The surface our binder covered was a mostly helical stretch of a primosomal protein from Gammaproteobacteria. It ran from a greasy patch of proline, leucine and valine, past a tyrosine, to a polar end bearing a glutamate. The binder was a nanobody, numbered here sequentially along its chain. Every structure and binding effect that follows was computed, and none was measured.

The target sequence was: MPHSHDDEHAQPASPLDNAPEDVKLAVDLIYLLESNEIDPRTALSALAMVKADLERKIAQPTTQEQG

The starting nanobody was: QVQLVESGGGLVQAGDSLRLSCAASGRTGRILYDGWFRQALGKEREFVAVIIWSSGVPYYTDSVKGRFTISRDNAKNTVYLQMNSLKPEDTAVYYCARLSITRDPDSGEPTRYSYWGQGTQVTVSS

In silico complex, binder last:
């Protein structure tokens, strides 16, 4: 691993540590699903529910988030 | 245990194309992804492209979208980066990397292992 020795007290978890946040999150979700052997049809149904929840949050943010 | 060897780098002119290869050898666990990363002189290593092993779905950093294509040949255990319309700012050492998953035989817990190649230089002159 071509790694700087100035970084000996912090360890990157994967090659994608500096990738865009959506790529990192997508790969972490795929890791979770694959490492736990989740049935793809079950996973797809669950992800559809997550997508719907996020779409509602994006469309109608609440005033409580203004802190 | 797993060795990754990049090839295909060189000196080219702006607008040219190059194809990088990353050949993997040795015992590989379950592969999550293969990817390409680059490091220009004096800069941090940056993500270029990744391909998810199970689906073949690729992801790219914004600066290379539409110009670079990651692909794989499972029979040859090789990952490619086709680089078109090269620019001087693409000059860097290009590394391939693989992330694999294995299970600890004692605990059964999944563990991630990353492997890196030694890099291949790409130099794009204007």
């Amino acid at each position: 691993m071509p790694h700087s020795h100035d970084d000996e007290h912090a360890q990157p978890a994967s090659p994608l540590d500096n990738a865009p946040e959506d790529v990192k999150l997508a790969v972490d979700l795929i890791y979770l699903l694959e490492s736990n052997e989740i049935d793809p049809r079950t996973a797809l149904s669950a992800l559809a529910m997550v997508k719907a929840d996020l779409e509602r949050k994006i469309a109608q943010p609440t005033t409580q988030e203004q802190g | 245990q797993v060795q990754l060897v990049e090839s295909g780098g060189g000196l080219v002119q702006a607008g040219d194309s190059l194809r990088l290869s990353c050949a993997a050898s040795g015992r590989t666990g379950r592969i999550l992804y293969d990817g390409w990363f680059r490091q220009a002189l004096g800069k941090e290593r940056e993500f270029v492209a990744v391909i998810i092993w199970s689906s073949g779905v690729p992801y790219y950093t914004d600066s290379v979208k539409g110009r670079f294509t990651i692909s794989r040949d499972n029979a040859k255990n090789t990952v490619y980066l086709q680089m078109n319309s090269l620019k001087p700012e693409d000059t860097a050492v290009y590394y391939c990397a693989r992330l694999s998953i294995t299970r600890d035989p004692d605990s059964g817990e999944p563990t991630r292992y990353s492997y890196w190649g030694q890099g291949t230089q790409v130099t794009v002159s204007s």

At the outset, the target's Pro15 and Leu16 lay among binder residues that included Tyr33, Phe37 and Trp116. Farther along, binder Leu32 rested on target Ile30 and Tyr31, while binder Arg30 and Ser54 met target Glu34. In each round, a script made changes to the best design so far, which I'll call the parent sequence.

Round one brought S100D, R103Y and T111S. Only Arg103 had a steady contact, a hydrogen bond to the backbone of target Ser35. The set was predicted to be helpful and became the parent sequence. Tyr103 kept that bond, and Ser111 gained a backbone hydrogen bond to target Tyr31. The binder also shifted: its Phe47 reached target Val23, its Ile101 reached Glu34 and Ser35, and its Val50 left Leu16. The new seating may have mattered more than any one side chain.

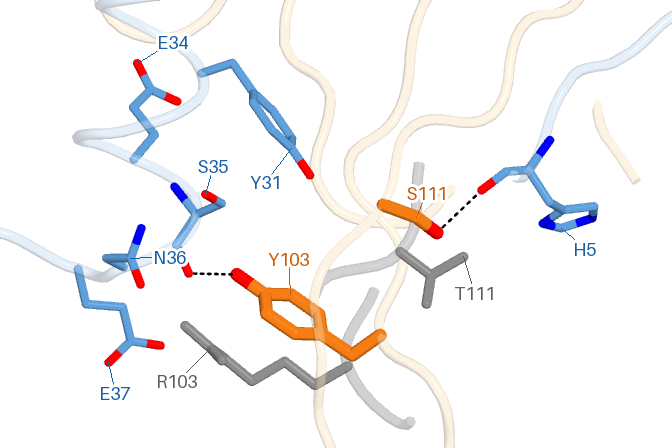
R103Y and T111S near target Tyr31, Glu34 and Ser35, with old side chains gray, new ones orange and target residues blue. Each close-up shows one of several predicted models, with close polar atoms joined by dashes; the text counts only contacts that most of the models share.

Round two paired I52W with A97M. Binder Ile52 had rested on target Ile30, and Ala97 on target Pro15. The calculation strongly disfavored the pair and could not place the binder reliably. Both replacements were bulkier, so crowding was a plausible cause.

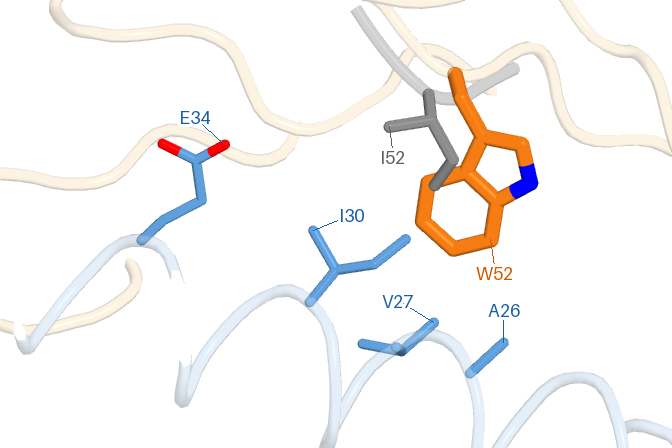
I52W beside target Val27, Ile30 and Glu34.

Next came Y33F, I101R and Y113L. Tyr33 had covered target Pro15, Leu16 and Val27, Ile101 had met target Tyr31, Glu34 and Ser35, and Tyr113 had no steady partner. These changes were predicted to be very harmful. No dependable complex emerged, leaving the lost hydroxyl at 33 and the new charge at 101 both under suspicion.

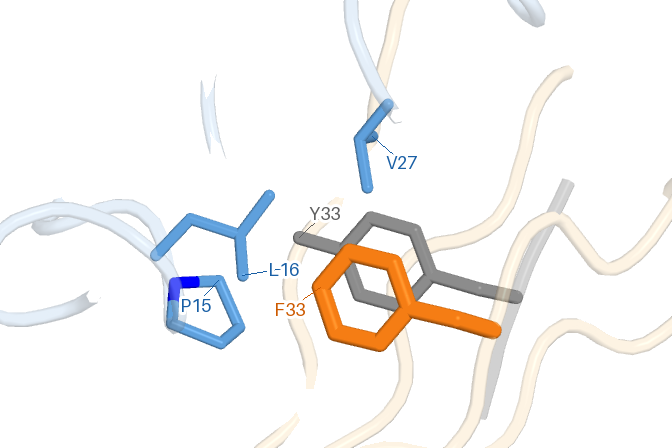
Y33F with target Pro15, Leu16 and Val27.

Round four combined R30K, Y33F and Y103R. Arg30 had held target Glu34 by a salt bridge and a hydrogen bond to its backbone, Tyr33 had lain on the greasy patch, and Tyr103 had bonded to target Ser35. The combination was heavily disfavored, and the binder's position became uncertain. Lysine kept the charge but perhaps lacked arginine's reach, though Y33F could equally have been responsible.

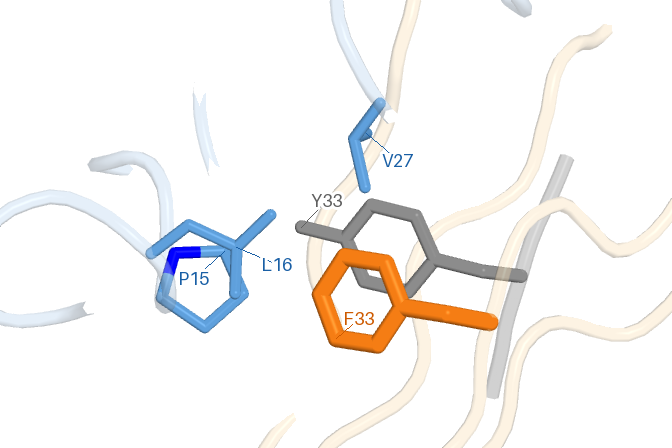
Y33F facing the target's Pro15, Leu16 and Val27.

In round five, Y33F, on that same patch, came with P110W. Pro110 had touched target Ser35 and made a backbone hydrogen bond to target Tyr31. The predicted harm was large, with no trustworthy arrangement to inspect. The recurrence of Y33F suggested that the hydroxyl mattered, but replacing a rigid proline with tryptophan was a substantial change too.

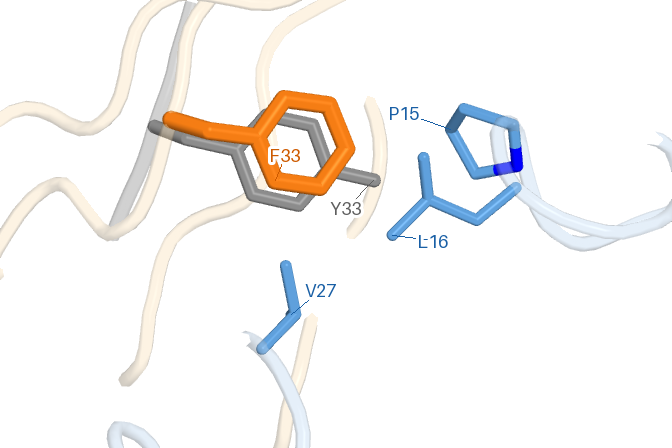
Target Pro15, Leu16 and Val27 around the binder's Y33F.

Round six made R30Q, L32F and Y33N, all in the binder's first recognition loop, CDR1. The old residues had engaged, respectively, target Glu34, target Ile30 and Tyr31, and the greasy patch. The calculation disfavored this sharply and left the docking unresolved. Losing a charge and reshaping neighboring packing residues probably disturbed much of the loop's fit.

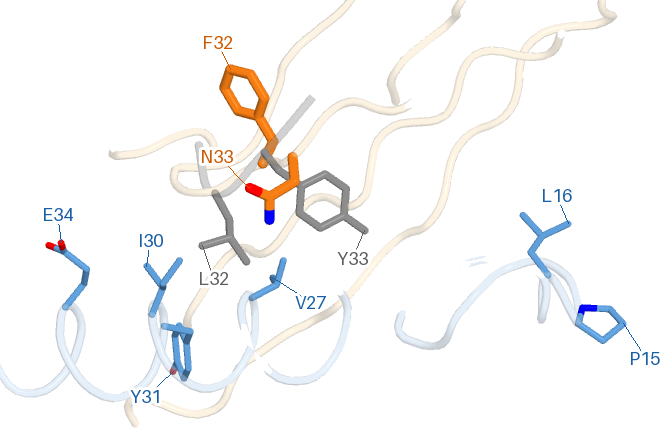
Y33N and L32F near target Leu16, Val27, Ile30 and Tyr31.

Round seven tried L32S and S114Q, where Leu32 had leaned on target Ile30 and Tyr31, and Ser114 on target Pro15. This was predicted to be very harmful, and no convincing placement was found. Serine may have offered too little hydrophobic surface, or glutamine may have needed too much room.

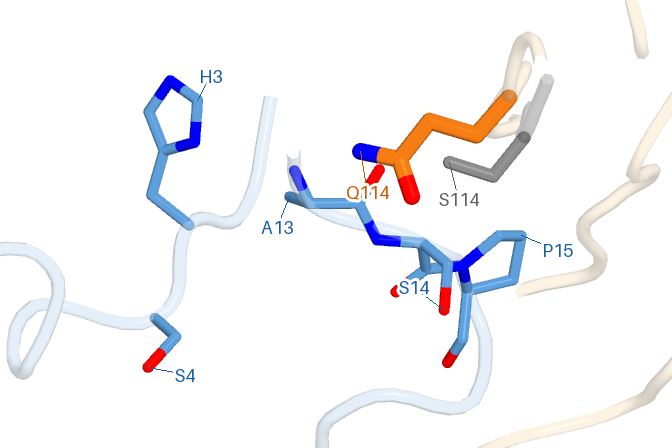
S114Q beside target Ala13, Ser14 and Pro15.

Then came A97G, S111N and Y113L. Ala97 had touched target Pro15, Ser111 had bonded to target Tyr31, and Tyr113 had no lasting contact. The calculation disfavored the trio. Asn111 kept the backbone bond, but Gly97 lost its contact, and binder Arg30 lost its salt bridge to target Glu34. Alanine's methyl group may have been filling a small, useful space.

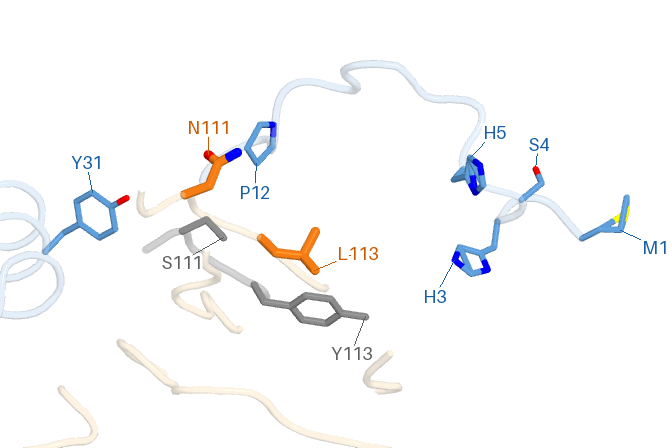
S111N and Y113L with target His3, His5, Pro12 and Tyr31.

Round nine introduced Y33R, R112Y and Y115W. Tyr33 had sat on the greasy patch, Arg112 had paired with target Asp28 while lying against Tyr31, and Tyr115 had no regular partner. The changes were strongly disfavored, and the model settled on no reliable complex. Adding charge to a hydrophobic site and removing it beside an acid both seemed likely costs.

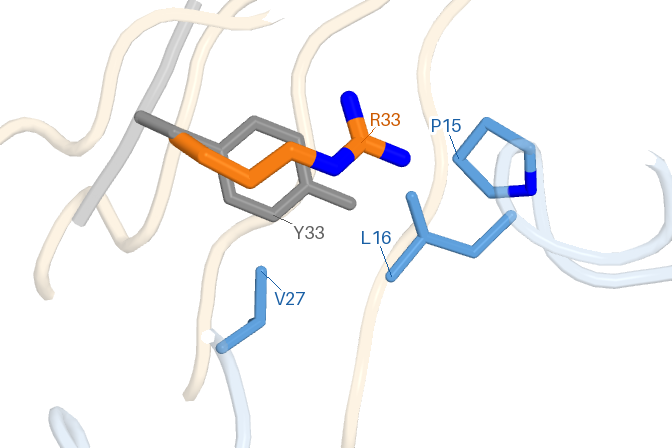
Y33R near target Pro15, Leu16 and Val27.

Round ten brought I31P, L32I and S111R. Ile31 had no steady contact, Leu32 had lain on target Ile30 and Tyr31, and Ser111 had bonded to that tyrosine. The set was predicted to do considerable harm. Arg111 retained the bond, but Ile32 only grazed the helix, and binder Phe47 left target Val23. Isoleucine's branching near the backbone, or the proline beside it, may have distorted the loop.

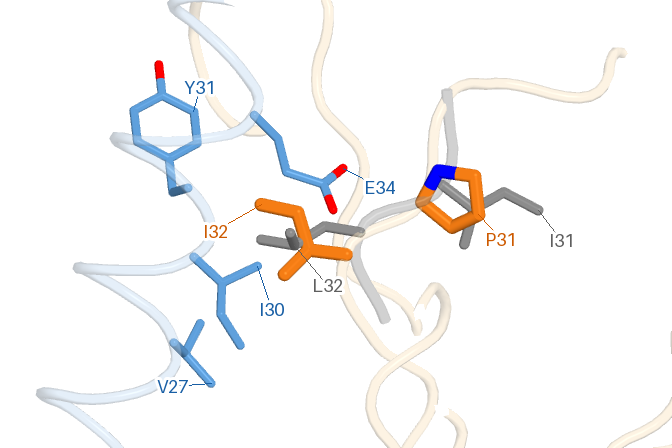
L32I and I31P by target Val27, Ile30, Tyr31 and Glu34.

Round eleven made L99G, T102V and Y113E in the long CDR3 loop. Leu99 had just brushed target Pro15, and the others had no stable contacts. The calculation favored this version, which became the parent sequence. None of the new residues held the target steadily, though binder Leu32 gained target Val27 and binder Tyr33 lost target Pro15. The contacts did not clearly explain the gain.

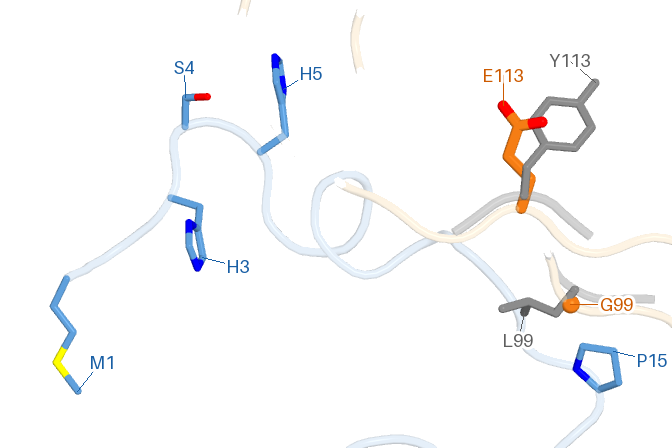
Y113E and L99G with target His3, His5 and Pro15.

In round twelve the changes were V50A, S54N and S111E. Val50 had skimmed target Val23, while Ser54 and Ser111 had hydrogen-bonded to target Glu34 and Tyr31, respectively. The result was predicted to be harmful. Asn54 kept its bond, but Ala50 lost touch and Glu111 scarcely reached Tyr31. Binder Leu32 and Tyr103 also lost their holds on target Val27 and Ser35, suggesting a looser fit along the helix.

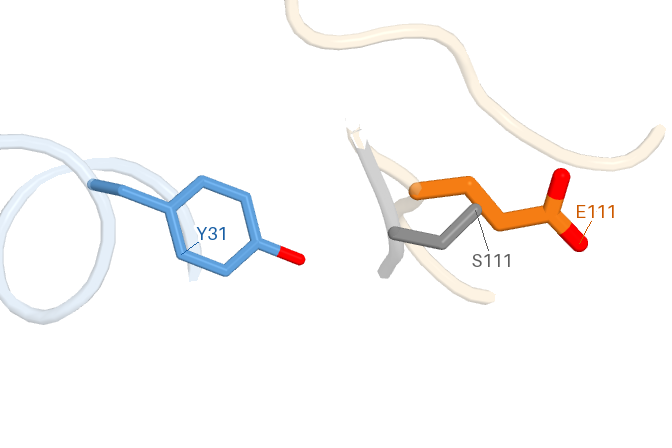
S111E next to target Tyr31.

Round thirteen tried D34A and S107T, at binder positions with no steady target contact. The pair was predicted to be helpful and was carried into the parent sequence. Neither new residue engaged the target, and binder Tyr103 lost its bond to target Ser35, so the contacts offered no explanation. Removing a charge next to binder Tyr33 might have settled the nanobody itself.

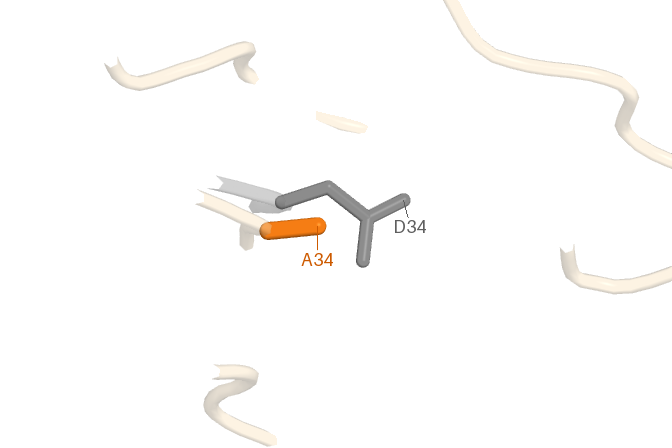
D34A on the binder, with no target residue close enough to draw.

Round fourteen combined S54G and S114T. Ser54 had bonded to target Glu34, and Ser114 had nestled against target Pro15. The calculation strongly disfavored them. Thr114 stayed on the proline, but Gly54 lost the bond. Binder Tyr59 gained target Val23 as binder Phe47 left it, and binder Phe37 left target Asn18. The missing hydroxyl was a likely cost, although threonine's extra methyl may also have nudged the binder.

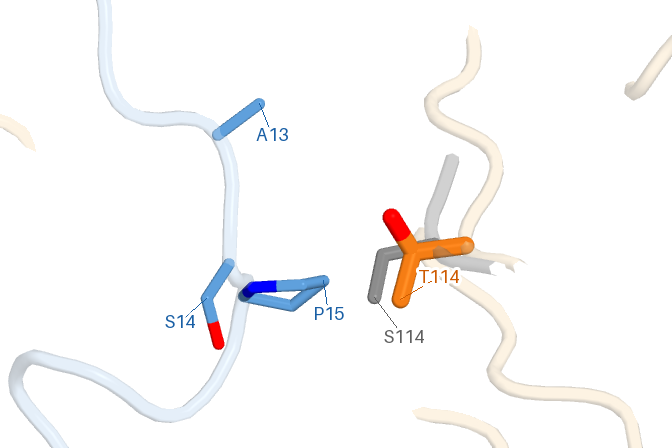
S114T alongside target Ala13, Ser14 and Pro15.

Next were I101R, Y103R and R112L. Ile101 had rested on target Tyr31 and Ser35, Tyr103 had lightly touched the polar end, and Arg112 had engaged target Asp28 and Tyr31. These were predicted to be highly harmful. Arg101 formed a salt bridge to target Glu34, but binder Arg30 lost its own, perhaps through competition. Arg103 found no steady partner, Leu112 gave up the Asp28 bridge and most contact with Tyr31, and binder Leu32 slipped off target Ile30.

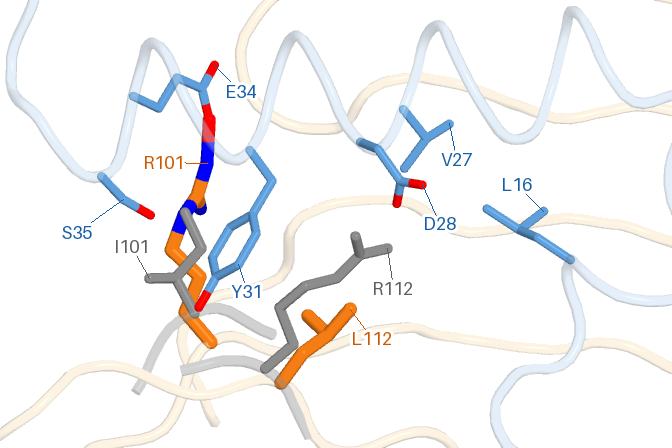
I101R and R112L near target Asp28, Tyr31, Glu34 and Ser35.

Round sixteen made R30H, I52V and Y115F. Arg30 had by now bridged target Glu34 and Glu37, Ile52 had met target Ile30, and Tyr115 had grazed target Pro15. The changes were predicted to be harmless but no real help, so the parent sequence stayed. His30 hydrogen-bonded to Glu34, Val52 still reached Ile30, and Phe115 had no steady contact. Keeping a polar partner and an aliphatic contact apparently sufficed.

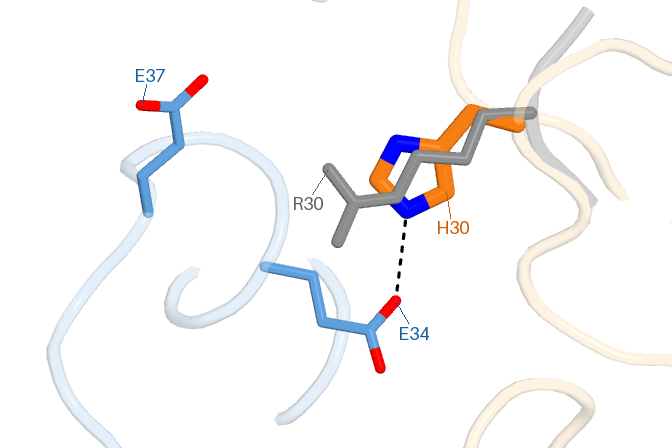
R30H with target Glu34 and Glu37.

Round seventeen paired Y33R with Y115M. Tyr33 had covered target Leu16 and Val27, and Tyr115 had brushed target Pro15. The calculation disfavored this by a wide margin. Met115 remained peripheral, while Arg33 lay on target Pro15 and Leu16, and neither it nor binder Leu32 held Val27. Arginine was probably a poor substitute for a broad ring on this hydrophobic surface.

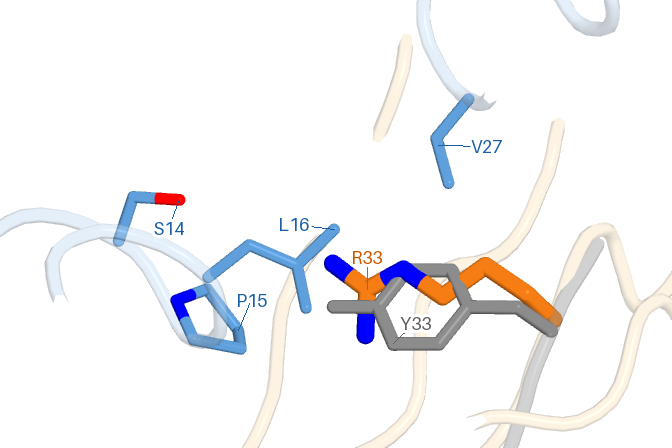
Y33R among target Ser14, Pro15, Leu16 and Val27.

Round eighteen tried S54A and P110L. Ser54 had bonded to target Glu34, while Pro110 had touched target Ser35 and bonded through its backbone to target Tyr31. The pair was predicted to be harmful. Leu110 still met Ser35, but both hydrogen bonds disappeared. Binder Arg30 and Ile101 also lost contacts at the polar end, though binder Tyr59 gained target Val23. Serine's hydroxyl and proline's rigidity may each have mattered.

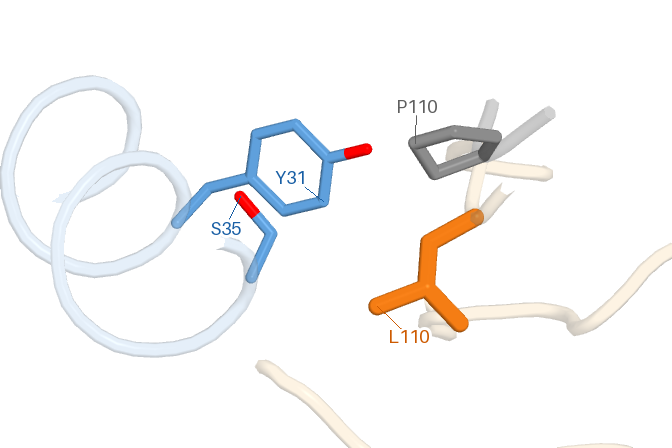
P110L beside target Tyr31 and Ser35.

The best design was therefore the one from round thirteen, carrying D34A, L99G, S100D, T102V, R103Y, S107T, T111S and Y113E. The calculation favored it greatly over the start and modelled its interface with confidence.

Its sequence was: QVQLVESGGGLVQAGDSLRLSCAASGRTGRILYAGWFRQALGKEREFVAVIIWSSGVPYYTDSVKGRFTISRDNAKNTVYLQMNSLKPEDTAVYYCARGDIVYDPDTGEPSRESYWGQGTQVTVSS

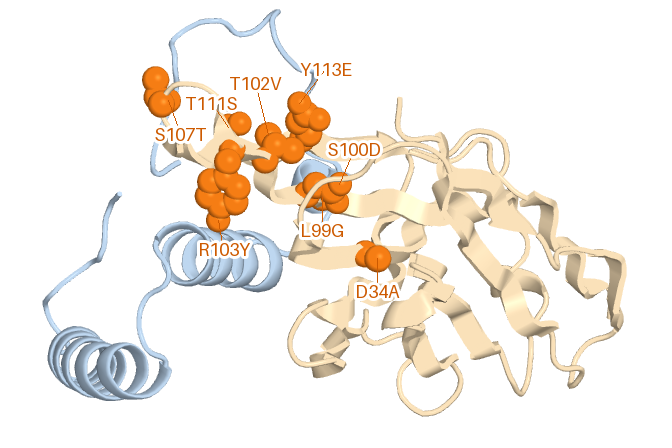
The whole final complex, with the target pale blue, the binder pale orange and side chains that differ from the start as orange spheres.

So what did this target want? Because changes came in groups, preferences at single positions remained inferences. Around target Pro15 through Val27, the predictions favored an aromatic cover from binder Tyr33, alongside the untested Phe37, Phe47 and Trp116, with small Ala97 and Ser114 against the proline. Around target Ile30 and Tyr31, they favored aliphatic binder residues: Leu32, Ile101, and isoleucine or valine at 52. Binder Pro110 and Ser111 supplied backbone bonds to that tyrosine. The target's acids were best served by binder Arg112 at Asp28, and by binder Ser54 plus arginine or histidine at 30 facing Glu34.

The predictions went against sets that replaced binder Leu32 or Tyr33, resized the small residues at 54, 97 or 114, put arginine at 101, or removed it from 112. They favored keeping those contacts in place while changing the residues around them.